# Fitting an antibody to a PepSY-like domain

How does an antibody grip a surface where aromatic rings sit beside carboxylates and amides? It has to cover the greasy parts without stranding polar groups away from water. That is the problem posed by a largely helical site on a PepSY-like domain-containing protein from Muribaculaceae.

The target sequence: MMTIATTLASVLLSISTLFSFDRERIIEFDQLPQVSQEFIQANFPSHEISYIIEENELTHTTYDVKFTNGDNIEFRGNGEWKEIDCEYNNIPDSAVPSQLLDYVKAKHPKNMIEKLSREYNRYEVELNNGLEIVFNSNFEVLRYDD

The starting antibody Fv: VH: QVQLVQSGAEVKKPGSSVKVSCKASGGTSSGFTISWVRQAPGQGLEWMGWIMSVYLTSNYAQKFQGRVIITADESSNTAYMELNSLKSEDTAVYYCAKLVPFPPSDPDGSNGFALGIWGQGTMVTVSS VL: DIVLTQTPLSLPVSLGDQASISCRSSQSIYSSYLKNNFHWYLQKPGQSPKLLIYKVSNRASGVPDRFSGSGSGTDFTLKISRVEAEDLGVYFCSQLQPGLRVTFGAGTKLELK

All structures and effects of sequence changes here are computed predictions, not measurements. H: and L: mark the antibody's heavy and light chains, each numbered sequentially, and target residues have no prefix. Each candidate is compared with the parent sequence, the best design so far.

## The helix face and its flanks

Does H:W50V + H:P101L give better predicted affinity than the parent sequence? No, far poorer. In the parent, H:W50 rests against A42 and H:P101 against Q34, along one target helix. The candidate cannot be placed reliably. Losing the broad indole or the loop-stiffening proline could be responsible.

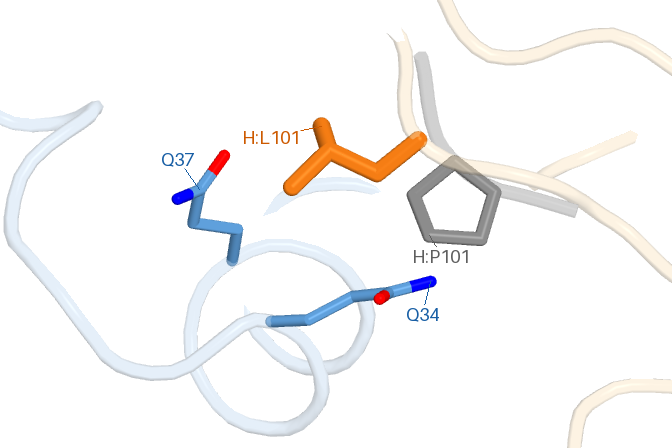
H:P101L beside Q34 and Q37, with the old side chain gray, the new one orange and target residues blue. Dashes in these pictures mark polar contacts in a single prediction; the text goes by what most predictions agree on, which may be fewer bonds.

Is L:Y33N + L:Q97Y favourable for binding? No, it is predicted to be unfavourable. L:Y33 lies against F29 and I49 and hydrogen-bonds to the H47 backbone, while L:Q97 has no lasting contact. The new binding geometry is uncertain, but a small polar asparagine probably covers that hydrophobic patch poorly.

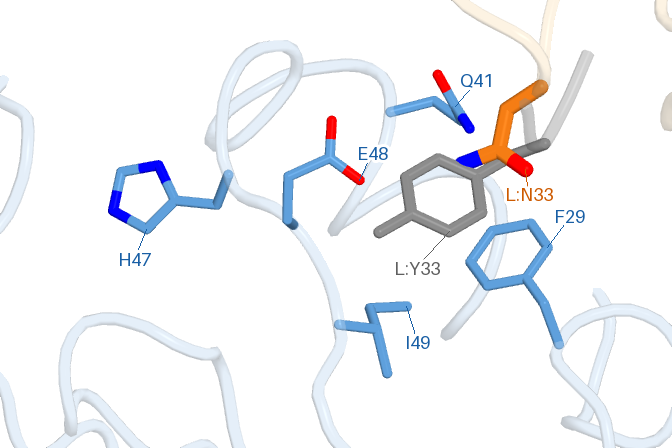
L:Y33N near F29, H47 and I49.

Does H:L56I + H:F113Y weaken or strengthen the modelled association? It weakens it greatly. H:L56 normally touches F139, and H:F113 leans on E38. Moving a branch and adding a hydroxyl look conservative, yet no convincing complex emerges, and the contacts do not explain why.

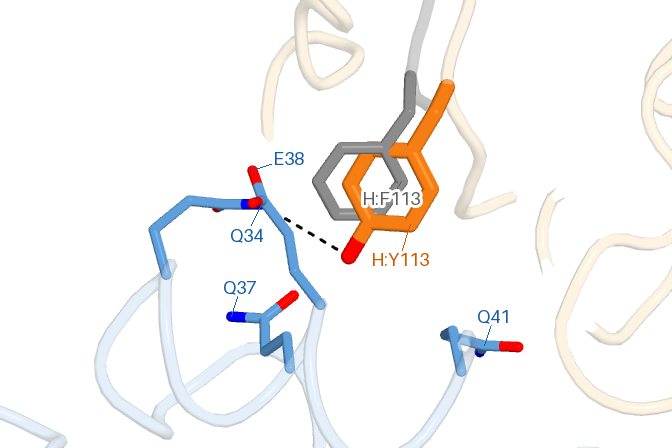
H:F113Y beside Q37, E38 and Q41.

## Around the E80 loop and along the helix

Does H:S30R improve predicted affinity? Yes, and the change is kept. The CDR-H1 serine has no steady partner, whereas the long, positive arginine forms a salt bridge with E80, the likely source of the gain. Nearby, H:L56 and H:T57 gain hydrogen bonds to S98 and S94, while H:Y55 loses its contacts with G79 and E80.

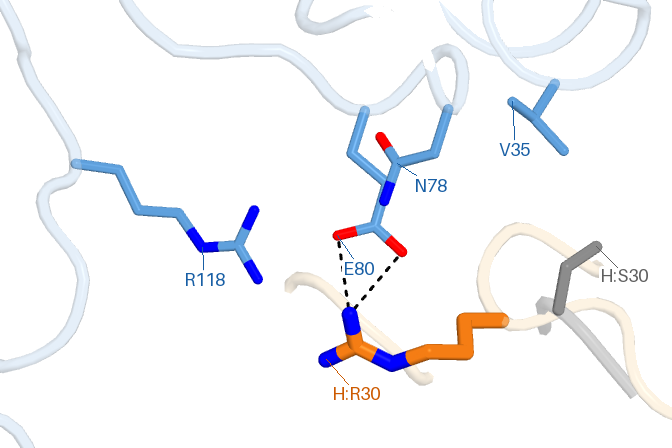
H:S30R near N78 and E80.

Would L:L100Y be a favourable change? No, the prediction is strongly unfavourable. This CDR-L3 leucine fits against Q41 and A42. Tyrosine yields no trustworthy arrangement, perhaps because its rigid ring needs more room than the helix allows.

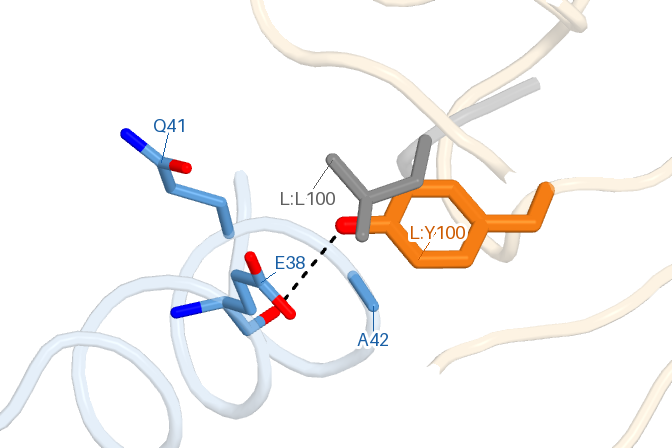
L:L100Y beside E38, Q41 and A42.

Does H:L56V + H:S58T + H:P101I tighten or loosen the predicted association? It loosens it sharply. In the parent, H:L56 meets F139 and bonds through its backbone to S98, H:S58 grazes S94, and H:P101 contacts Q34. All three replacements branch next to the backbone and might distort the loops, but without a dependable structure none can be singled out.

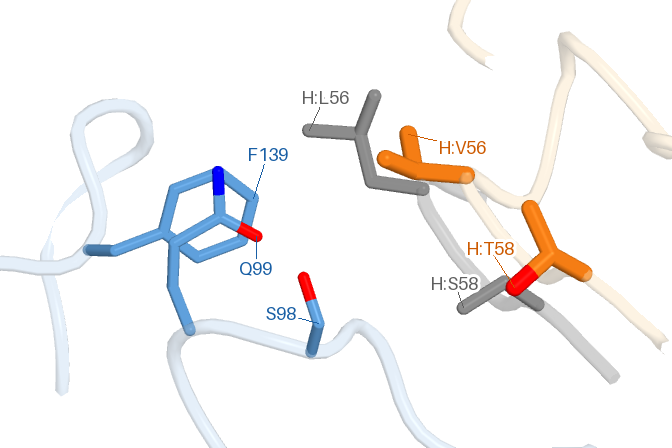
H:L56V and H:S58T near S98, Q99 and F139.

Does H:Y55F + H:T57Q offer better computed affinity? Yes, and both changes carry forward. H:F55 gives up tyrosine's hydrogen bond to the W81 backbone, but keeps touching F39 and W81 and adds V35 and E80. H:Q57 trades threonine's packing for a hydrogen bond to N43, retaining the one to the S94 backbone. A better-seated ring, a farther-reaching amide or both could account for the gain.

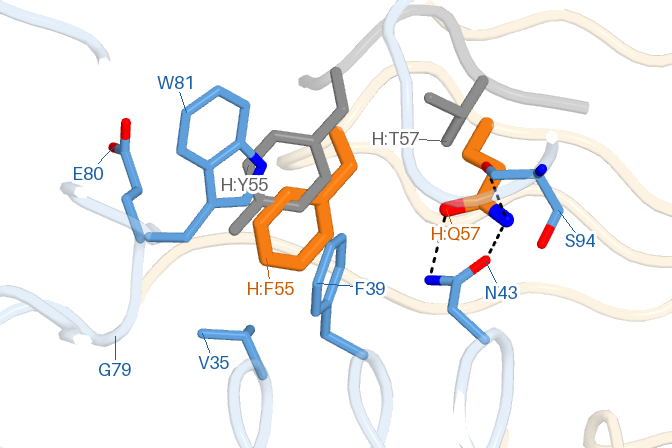
H:Y55F and H:T57Q among V35, F39, N43, W81 and S94.

## The F29 patch and its polar neighbours

Is H:V54I + L:Y33Q good for binding? No, it is modelled as unfavourable. H:I54 touches V35 and E80 just as valine does. L:Q33 hydrogen-bonds to Q41 and the backbones of F44 and H47, but abandons F29, I40, P45 and I49. The added polar bonds apparently fail to repay the lost hydrophobic cover.

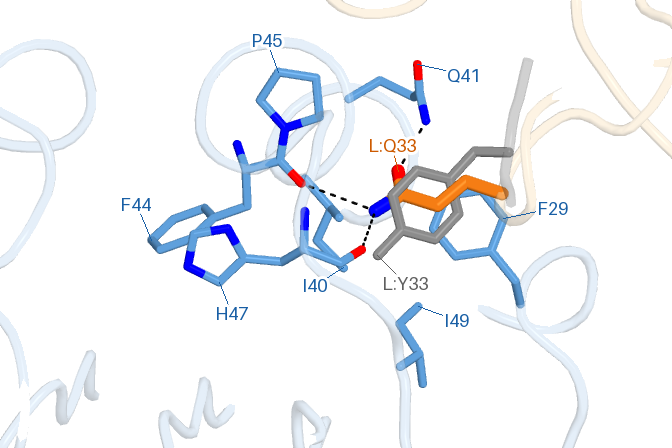
L:Y33Q among F29, Q41, F44, H47 and I49.

Does H:L99R + L:G99Q weaken or strengthen the expected association? It weakens it. Arginine makes a salt bridge with E38, replacing leucine's packing there and its backbone bond to Q34. L:Q99 keeps the backbone bond to Q41 and reaches A42, which H:M52 no longer touches. Stripping water from the charges may cost more than the bridge returns, or the glutamine may crowd the helix.

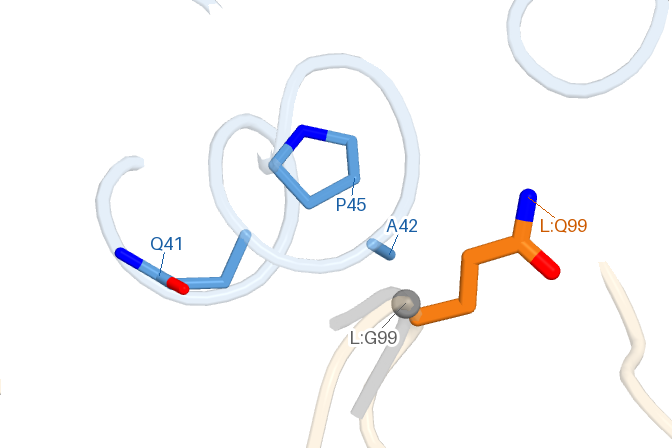
L:G99Q beside Q41, A42 and P45.

Does H:P101Y raise predicted affinity? No, it lowers it. Tyrosine extends proline's Q34 contact to D30 and Q37 and hydrogen-bonds to Q37, but H:N111 loses its own hold on those two residues. The ring seems mainly to take over a neighbour's contacts, possibly while sacrificing stiffness in CDR-H3.

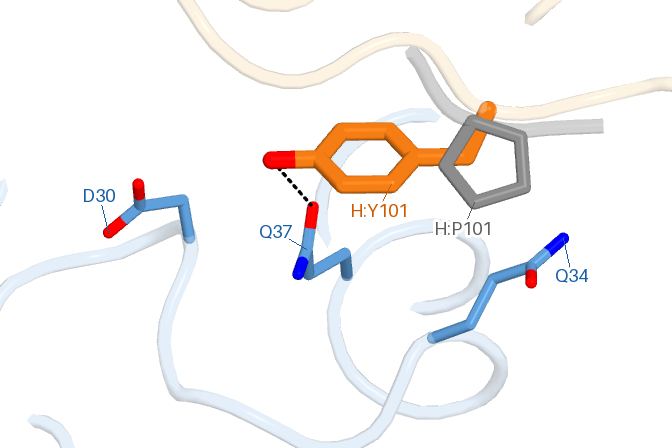
H:P101Y beside D30, Q34 and Q37.

## The CDR1 loops and the surface between them

Would H:R30H + L:L34F favour binding? Yes, the prediction is favourable, and both join the parent sequence. Histidine replaces the E80 salt bridge with a hydrogen bond and settles against N78, so a full positive charge appears dispensable. L:F34 contacts Q41 as leucine does, with a broader face. Either ring could supply the benefit.

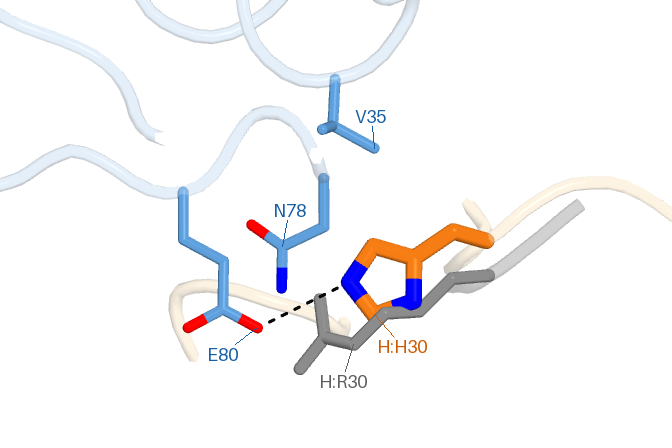
H:R30H near V35, N78 and E80.

Does H:F113N + L:S31T + L:Y33L weaken or strengthen the modelled association? It strengthens it, so all three stay. H:N113 exchanges packing against Q37 and E38 for a hydrogen bond to Q41, plausibly a better match for this polar stretch. L:T31 just brushes P45 and E48. L:L33 lets go of I49 but keeps F29, suggesting that a nonpolar side chain can serve here without a ring.

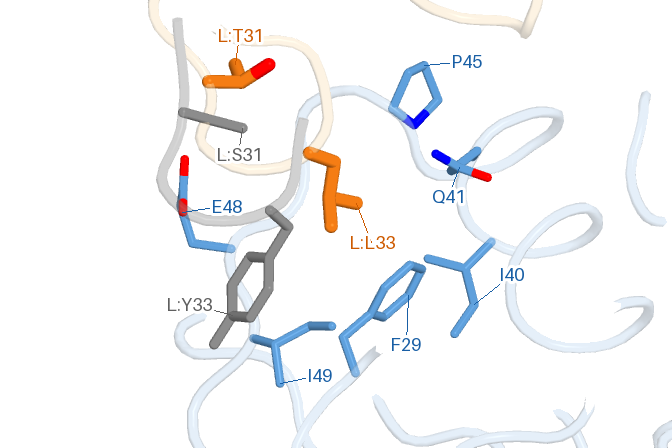
L:Y33L and L:S31T near F29, P45, E48 and I49.

Does H:T33D + L:F34L + L:L100V bring better predicted affinity? No, much poorer, with no reliable placement. In the parent, H:T33 hydrogen-bonds to E38, L:F34 covers Q41 and P45, and L:L100 spans E38, Q41 and A42. Aspartate probably repels E38, and valine may fall short of the helix. Leucine at L:34 is less suspect, since earlier parents carry it.

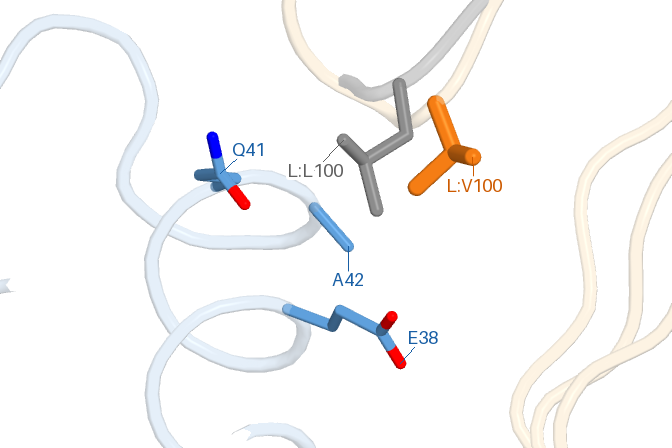
L:L100V, overlaid on the parent's pose, beside E38, Q41 and A42.

Is H:F55E + L:F34Y a favourable pair? No, it is computed to be highly unfavourable, and the binding geometry is unresolved. Glutamate would put a charge where H:F55 nestles among V35, F39 and W81, next to the already negative E80. That seems the likelier problem, though the hydroxyl added at L:34, by Q41 and P45, may contribute.

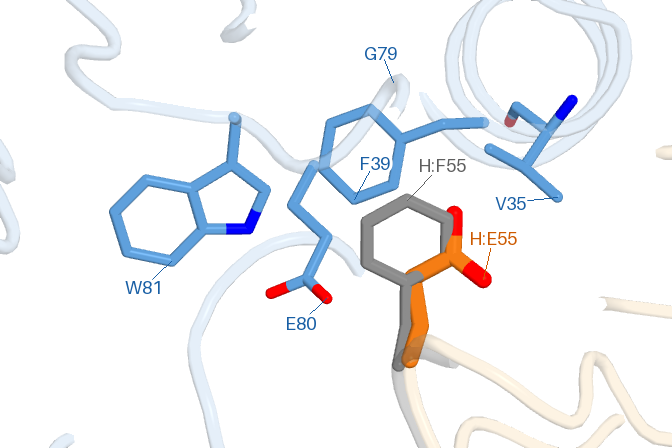
H:F55E, overlaid on the parent's pose, among V35, F39, E80 and W81.

Does L:S32T + L:L33P tighten or loosen the predicted association? It loosens it greatly. L:T32 loses serine's faint touch on E48, and L:P33 contacts Q41 instead of F29. Uncovering F29 again accompanies a loss, and proline may also bend CDR-L1.

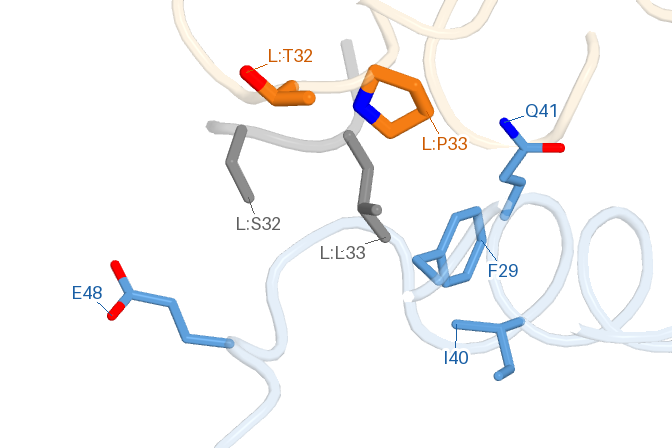
L:L33P and L:S32T near F29, Q41 and E48.

## What this surface wants

The best design carries H:S30H + H:Y55F + H:T57Q + H:F113N + L:S31T + L:Y33L + L:L34F. It is predicted to bind far better than the start, with a confidently modelled interface.

Its sequence: VH: QVQLVQSGAEVKKPGSSVKVSCKASGGTSHGFTISWVRQAPGQGLEWMGWIMSVFLQSNYAQKFQGRVIITADESSNTAYMELNSLKSEDTAVYYCAKLVPFPPSDPDGSNGNALGIWGQGTMVTVSS VL: DIVLTQTPLSLPVSLGDQASISCRSSQSIYTSLFKNNFHWYLQKPGQSPKLLIYKVSNRASGVPDRFSGSGSGTDFTLKISRVEAEDLGVYFCSQLQPGLRVTFGAGTKLELK

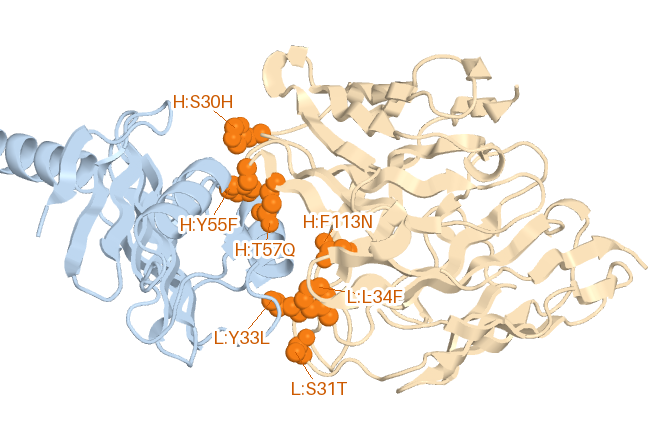
The final complex, with the target pale blue, the antibody pale orange and changed side chains as orange spheres.

The predictions favour nonpolar cover in two places: phenylalanine at H:55 against V35, F39 and W81, and a hydrophobic side chain at L:33 that reaches F29. Around these, they favour hydrogen-bonding partners: histidine at H:30 for E80, threonine at H:33 for E38, glutamine at H:57 for N43 and asparagine at H:113 for Q41. Along the helix, they support keeping H:W50, H:P101, L:F34, L:G99 and L:L100.

They disfavour tyrosine at H:101 or L:100. Less certainly, because these changes come in groups, they also disfavour acids at H:33 or H:55 and amides or proline at L:33. Across these models, a new polar bond has to be weighed against the contacts it displaces.